# Designing a nanobody against a BsuPI domain protein

The target was an intracellular proteinase inhibitor BsuPI domain-containing protein from Paenibacillaceae.

Target sequence: MKYAFILILVFTVACTQTNRVPKEEDFVVTVKAVDESLKSNEGIEIVAGLVNKSKNNIKILHGSPLIHVQIYDEQNKPLISIFAIDQIGIYHNIQPDEFYNADIKSFNGGKRMIKVEKPGKYTLVATASFSIELSGKERKDFKVLSEPVEIIVE

Starting nanobody, numbered sequentially along the chain: EVQLVESGGGLVQAGGSLRLSCAASGFTVSSGMMTWYRQAPGKEREWVAAILSGGITFYADSVKGRFTISRDNSKNTVYLQMNSLKPEDTAVYYCNVKLLEGSSYIKSYWGQGTQVTVSS

Here is the predicted structure of the unmutated complex.
């Protein structure tokens, strides 16, 4: 009888995985005007959202609004706006590539609307503000900035 | 004719610095939003830094505190000062301008790009 020795080579791969805390660059914030024709002194619908660009589901904690949209005129002067910020914590598990637009659910009618008095070129910059709970009791706060987006209002 | 020509790329060790230049012709650099983008192999092009026509600057979170966008109107040139460079900053860097065409739309113009390689 021939002995067949099956050499099972067990490769122990040393996983050098560090505990990877999410970084700001794991996220993308986008902002745009919905309509292609924008008119001064009329409501302008803005859509803004947070995208998880990592490969992992990430549990976030945020208030209302999740996203603040700042508007600049042609001279780069910020348009002043006042928000009521609700402190109520909202947890969301944001999946890879999910577009998360939480603020629709926060407003009756479900739309972010702006109005500007003068025709011109305006710039939109959105910021998402949220937290991630780390191991233990630690929390990391995030402020993630969108690319600036220009719009033309007639 | 609108043209953008990037320069100043090269090989640099991690922790080093480079300054990129974007020489513009056919428009005044203060008349539009100037943006640096980058693209690493196998990745989508991503914005890096922007300077608005009125001079306000914005930075992507991955570069904030390390990179500085500026412009010199007398030379019609936009700069990207890159400090504390990391291997993950390795990419082709592109200059972009957005200009109002007539009264109705904004058009993007692109340079050819300049390679930045950061070795460890």
């Amino acid at each position: 009888m021939k002995y067949a020795f099956i050499l099972i080579l067990v490769f122990t791969v040393a996983c050098t995985q560090t505990n990877r805390v999410p970084k700001e660059e794991d996220f993308v914030v986008t902002v745009k005007a919905v309509d292609e024709s924008l008119k001064s002194n009329e409501g302008i619908e803005i859509v803004a959202g947070l995208v998880n660009k990592s490969k992992n589901n990430i549990k976030i904690l945020h208030g209302s609004p999740l996203i603040h949209v700042q508007i600049y005129d042609e001279q780069n002067k910020p348009l002043i706006s006042i928000f009521a910020i609700d402190q109520i914590g909202i947890y969301h598990n944001i999946q890879p590539d999910e577009f998360y637009n939480a603020d629709i659910k926060s407003f009756n009618g479900g739309k972010r609307m702006i109005k500007v008095e003068k025709p011109g070129k305006y710039t939109l910059v959105a910021t998402a503000s949220f937290s991630i709970e780390l191991s233990g009791k630690e929390r990391k706060d995030f402020k993630v900035l969108s690319e600036p987006v220009e719009i033309i209002v007639e | 004719e609108v043209q953008l020509v990037e320069s100043g790329g090269g090989l640099v060790q991690a922790g080093g610095s480079l300054r990129l230049s974007c020489a513009a012709s056919g428009f005044t650099v203060s008349s539009g939003m100037m943006t640096w983008y980058r693209q690493a192999p196998g990745k989508e092009r991503e914005w890096v830094a922007a300077i608005l026509s009125g001079g306000i600057t914005f930075y992507a979170d991955s570069v904030k505190g390390r990179f500085t966008i500026s412009r010199d109107n007398s030379k019609n040139t936009v700069y990207l000062q890159m400090n504390s460079l990391k291997p993950e900053d390795t990419a082709v860097y592109y200059c972009n301008v957005k200009l109002l065409e007539g009264s109705s739309y904004i058009k993007s113009y692109w340079g050819q790009g300049t390679q930045v390689t950061v070795s460890s």

Every structure and outcome here was computed, and no affinity was measured.

## 1. Met33Ile

We begin with Met33Ile, in the binder's CDR1, which was predicted to be severely damaging. Methionine had packed against the target's Pro148 and Glu150; with isoleucine, no reliable complex emerged. A shorter side chain, branched near the backbone, may have lacked the reach.

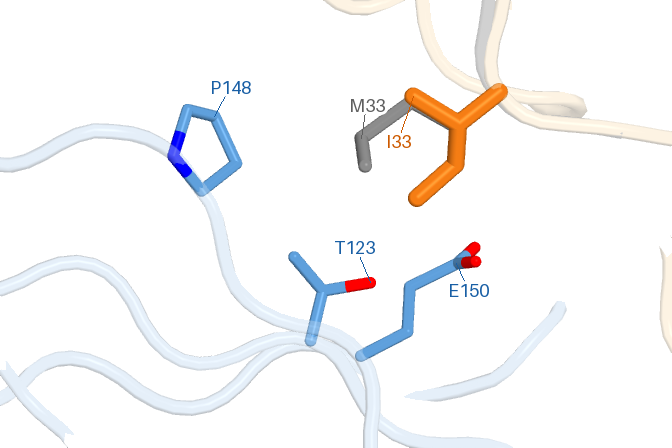
Met33Ile is overlaid on the earlier pose near target Thr123, Pro148 and Glu150, with the old side chain gray, the new one orange and target residues blue. In every panel, a dashed line is a polar contact in that particular model; some don't hold up in repeat predictions, and the text doesn't count them.

## 2. Ile106Glu

Ile106Glu, in CDR3, gave a far poorer predicted binder. Isoleucine had rested on the target's Glu150 and Ile152, and the variant could not be placed confidently. Think about the charge: glutamate probably traded a hydrophobic contact for repulsion from Glu150.

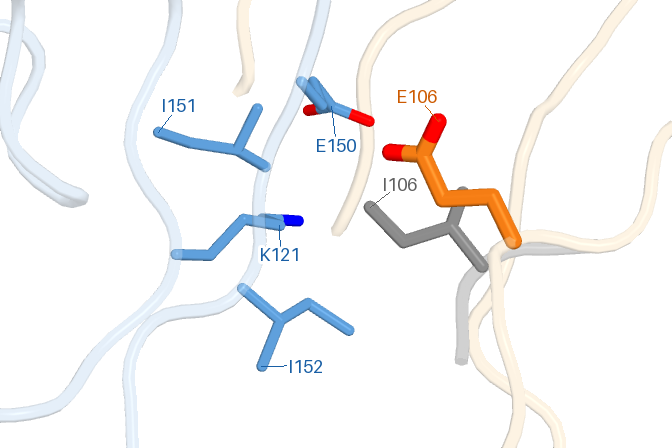
Ile106Glu is overlaid on the earlier pose beside target Glu150 and Ile152.

## 3. Leu52Gln and Leu100Met

Together, Leu52Gln in CDR2 and Leu100Met in CDR3 were a large predicted loss. The binder's Leu52 had packed on target Asn76 and Thr123, and its Leu100 on Ile152. Polar glutamine might have weakened that packing, but with two changes and an uncertain pose, we cannot assign blame.

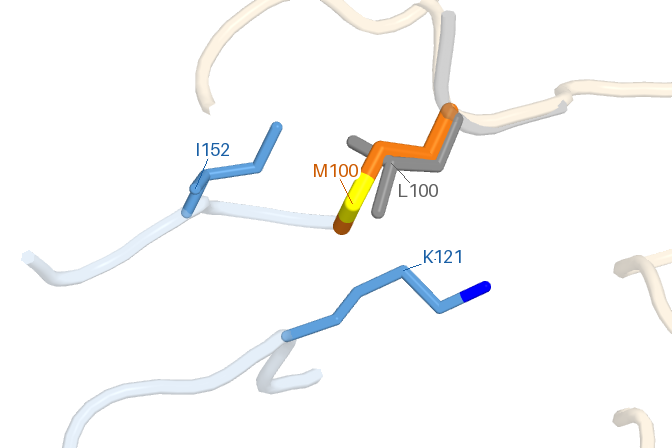
Leu100Met is overlaid on the earlier pose near target Lys121 and Ile152.

## 4. Met33Leu

Met33Leu was computed to be strongly unfavorable, leaving no dependable pose. So both branched replacements fared badly despite being hydrophobic. That suggested the target's Pro148 and Glu150 suited methionine's long, flexible shape.

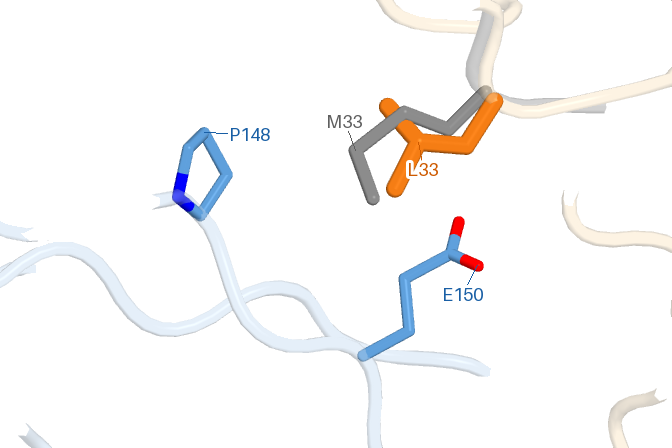
Met33Leu is overlaid on the earlier pose beside target Pro148 and Glu150.

## 5. Phe58Trp and Tyr105His

Phe58Trp in CDR2, with Tyr105His in CDR3, was predicted to be highly deleterious. The binder's Phe58 had nestled among target Tyr72, Val125, Leu145 and Pro148, whereas its Tyr105 only grazed Ile152. No convincing complex remained. Tryptophan may have overfilled that hydrophobic patch, though histidine could have contributed.

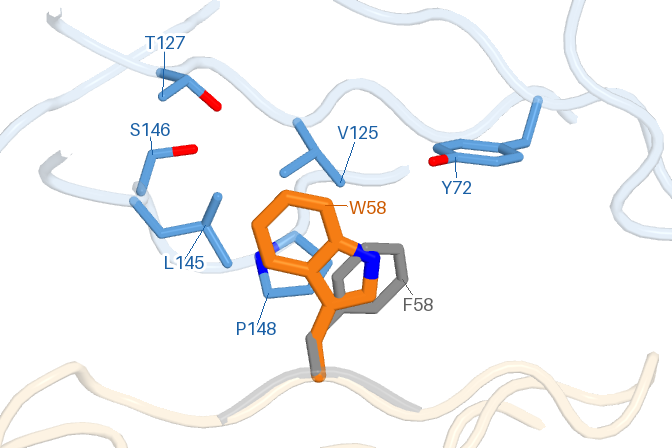
Phe58Trp is overlaid on the earlier pose among target Tyr72, Val125, Leu145 and Pro148.

## 6. Ser53Arg and Phe58Leu

The CDR2 changes Ser53Arg and Phe58Leu made a much poorer predicted binder. Serine had brushed the target's Glu74 and Asn76, and the variant's placement was uncertain. Arginine may have crowded that loop, or leucine may have covered less of the hydrophobic patch than phenylalanine did.

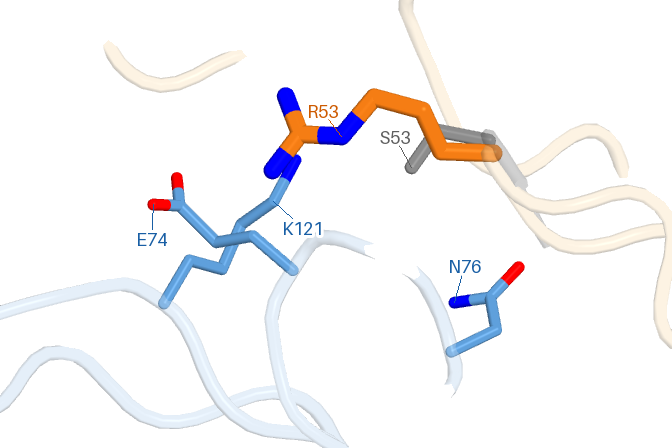
Ser53Arg is overlaid on the earlier pose near target Glu74, Asn76 and Lys121.

## 7. Tyr59Ile and Tyr105Met

Tyr59Ile in CDR2, with Tyr105Met in CDR3, was predicted to be advantageous. The binder's position 59 only skimmed target Leu145, before and after, while Met105 lost tyrosine's faint contact with Ile152. These contacts did not explain the gain. Both changes were carried forward in the best design so far.

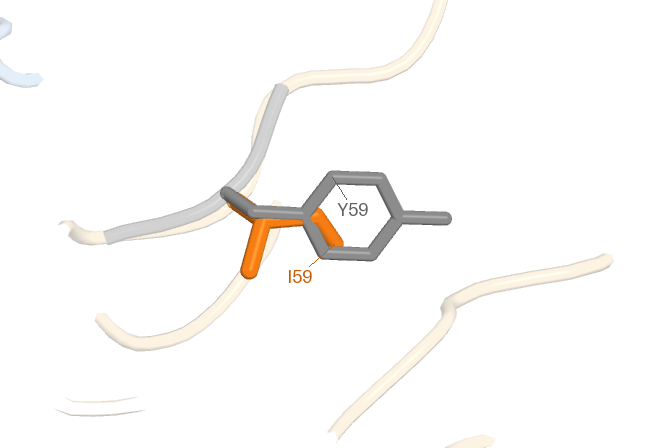
Tyr59Ile is shown with no target residue close enough to draw.

## 8. Ser53Asp

Ser53Asp brought a large predicted loss against that new baseline. The binder's serine had lightly touched target Glu74, Asn76 and Lys121; with aspartate, the pose became unreliable. Repulsion from Glu74 was possible, but since the arginine design also suffered, a need for something small and neutral would fit both.

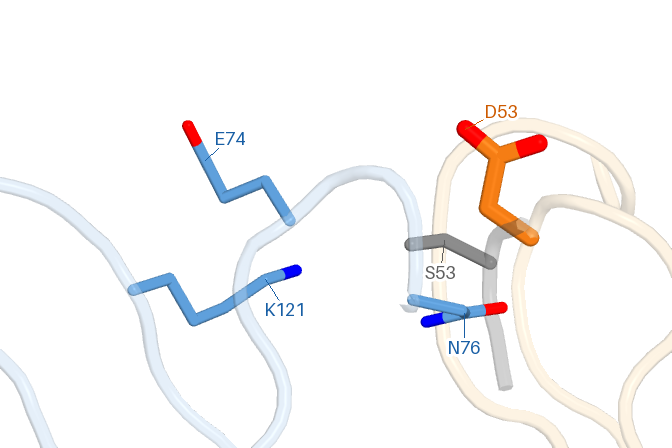
Ser53Asp is overlaid on the earlier pose near target Glu74, Asn76 and Lys121.

## 9. Gly54Ile

Gly54Ile, in CDR2, was computed to be very unfavorable. Glycine's backbone had hydrogen-bonded to the target's Asn76, and the variant found no trustworthy pose. Remember that glycine allows backbone angles other residues resist, so isoleucine may have distorted the turn presenting that bond.

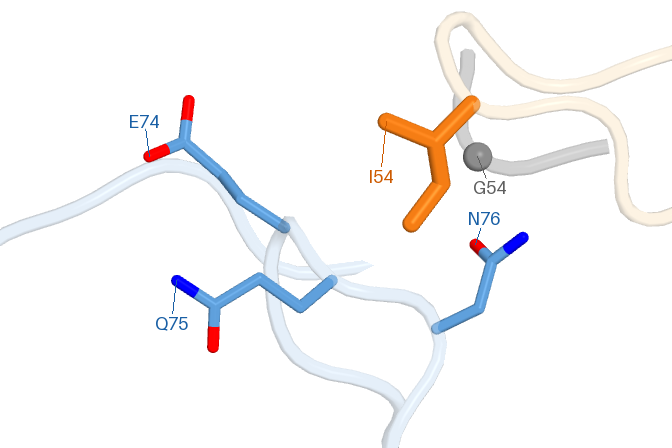
Gly54Ile is shown beside target Glu74, Gln75 and Asn76.

## 10. Leu52Met and Gly54Asn

Combining Leu52Met with Gly54Asn was predicted to be severely damaging. Both original binder residues had engaged target Asn76, with leucine also packing on Thr123, and no credible complex survived. Asparagine often substitutes for glycine in turns, but perhaps any side chain intruded here; methionine's share remained unknown.

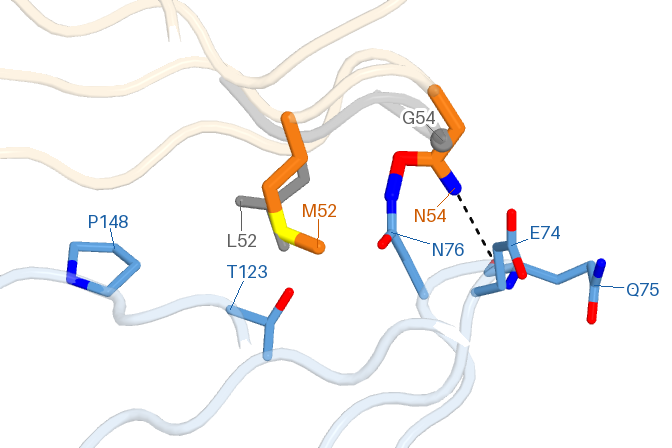
Leu52Met and Gly54Asn are shown near target Glu74, Asn76, Thr123 and Pro148.

## 11. Phe58Tyr and Ile59Ser

With Phe58Tyr and Ile59Ser, we got a far poorer predicted binder. Its position on the target was unresolved. Tyrosine may have pushed a hydroxyl into the patch around target Val125 and Leu145, although serine also replaced the isoleucine that skimmed Leu145.

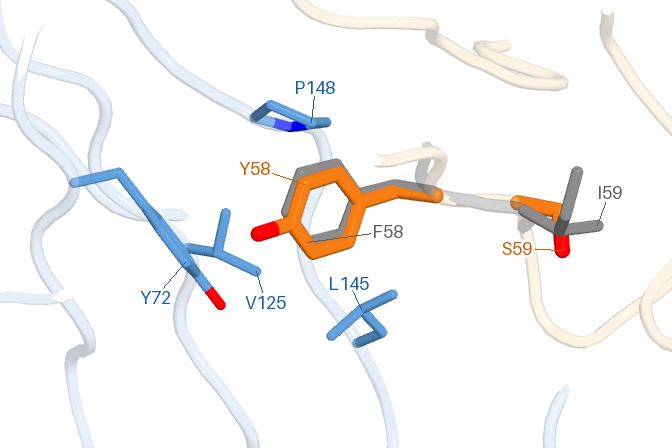
Phe58Tyr and Ile59Ser are overlaid on the earlier pose near target Tyr72, Val125, Leu145 and Pro148.

## 12. Ser31Gln and Ile56Leu

Ser31Gln in CDR1, with Ile56Leu in CDR2, was a large predicted gain. Glutamine, like serine, only brushed the target's Lys121. Leucine kept isoleucine's packing on target Tyr72 and Asn76 and added a backbone hydrogen bond to Asn76. Moving the branch away from the backbone may have let the loop settle, though neither change was tested alone. Both joined the best design so far.

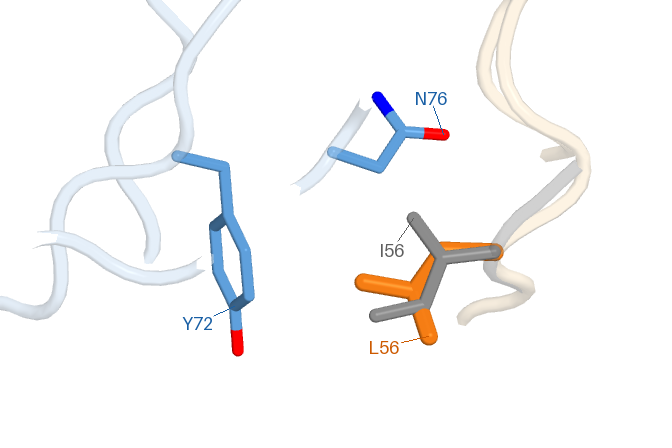
Ile56Leu is shown against target Tyr72 and Asn76.

## 13. Leu56Phe and Ile106Tyr

Leu56Phe and Ile106Tyr together were predicted to be strongly deleterious. The binder's Tyr106 still packed on target Glu150 and Ile152, and its Phe56 kept the Asn76 contacts but lost Tyr72. Notice the wider effect: the pose shifted, and binder Gly54 and Gly55 lost their backbone hydrogen bonds to Asn76. Either ring might have displaced the nanobody.

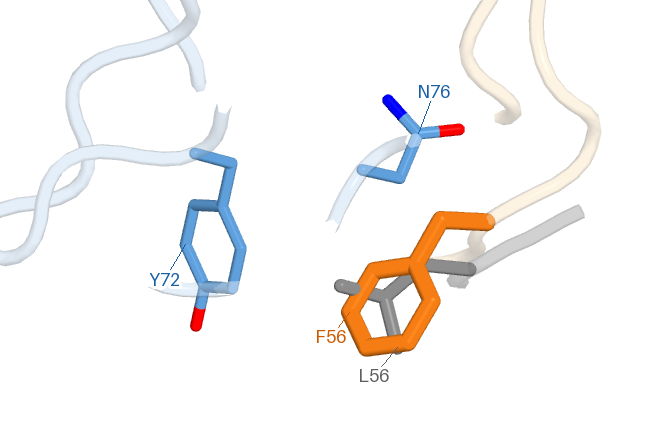
Leu56Phe is shown near target Tyr72 and Asn76.

## 14. Leu100Lys

Leu100Lys, in CDR3, was predicted to be beneficial. Lysine packed on the target's Ile152 as leucine had, presumably through its hydrocarbon stem. Its charge might have suited this acidic region, but no salt bridge appeared, so the contacts left the gain unexplained. Lys100 stayed in the best design so far.

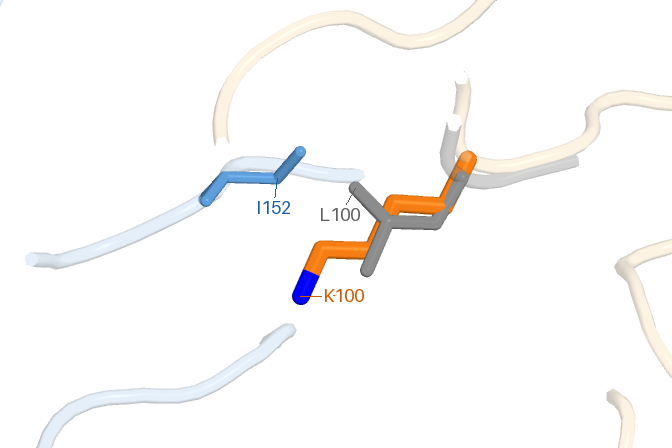
Leu100Lys is shown against target Ile152.

## 15. Leu52Pro and Lys98His

Leu52Pro in CDR2, with Lys98His in CDR3, was computed to be highly unfavorable, and no reliable pose resulted. Proline removed the leucine that had packed on target Asn76 and Thr123, and could have bent the loop. Histidine largely removed a positive charge that had grazed target Glu147 and Glu150. Either might have mattered.

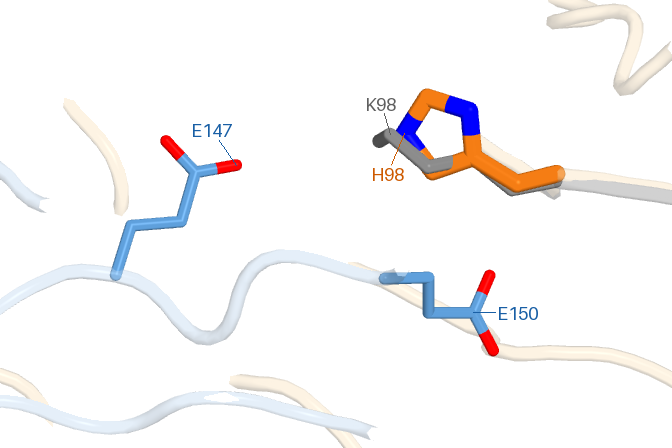
Lys98His is overlaid on the earlier pose near target Glu147 and Glu150.

## 16. Gly32Pro and Lys100Arg

Gly32Pro in CDR1, with Lys100Arg, gave a poorer predicted binder. The binder's position 32 still only brushed target Lys121, and arginine still packed on Ile152. Proline's rigidity or arginine's bulk might have been responsible, but the contacts offered no answer.

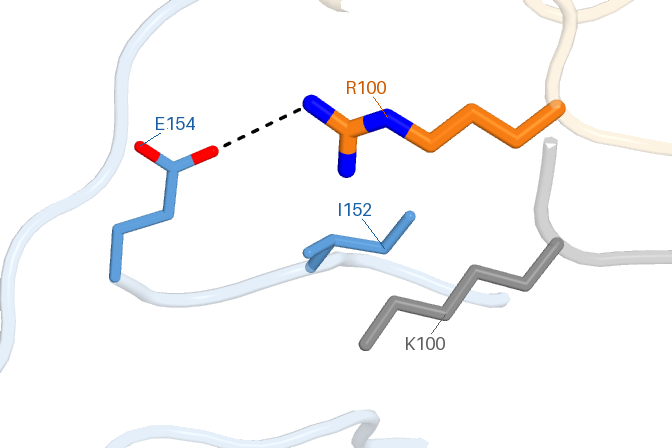
Lys100Arg is shown near target Ile152 and Glu154.

## What the predictions favor

The best design overall was design 14, carrying Ser31Gln, Ile56Leu, Tyr59Ile, Leu100Lys and Tyr105Met. It was a far better predicted binder than the start, with a confidently modelled interface.

Final sequence: EVQLVESGGGLVQAGGSLRLSCAASGFTVSQGMMTWYRQAPGKEREWVAAILSGGLTFIADSVKGRFTISRDNSKNTVYLQMNSLKPEDTAVYYCNVKLKEGSSMIKSYWGQGTQVTVSS

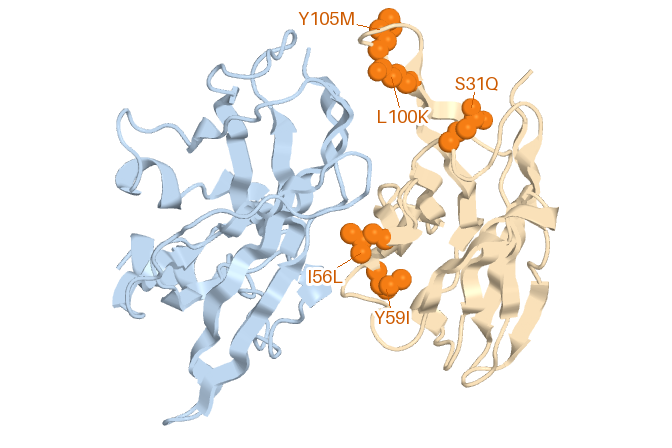
The final complex is shown with the target pale blue, the binder pale orange and the changed side chains as orange spheres.

So what does this target want? In CDR2, the predictions favor Phe58 on the hydrophobic patch of target Tyr72, Val125, Leu145 and Pro148. They favor Leu52 and Leu56 packing beside target Asn76, a small neutral residue at 53, and backbone hydrogen bonds to Asn76 from Gly54, Gly55 and Leu56. The preferences at binder positions 52, 56 and 58 rest on paired changes.

Elsewhere, they favor the binder's flexible Met33 across target Pro148 and Glu150, with aliphatic Ile106 and the long chain of Lys100 against target Ile152.

Other binder contacts persisted but were never varied. Tyr37 hydrogen-bonded to target Glu147, Trp47 covered Leu145 through Pro148, and Ala50 met Pro148. The binder's Asp61 bonded to the backbone of target Leu145, and its Asp61 and Ser62 touched Glu24 and Glu25.

The predictions argue against branching at binder position 33, acids at 53 or 106 and a bulky residue at 54. Less certainly, they discourage replacing Leu52 or Phe58, or putting aromatic rings at 56 and 106 together.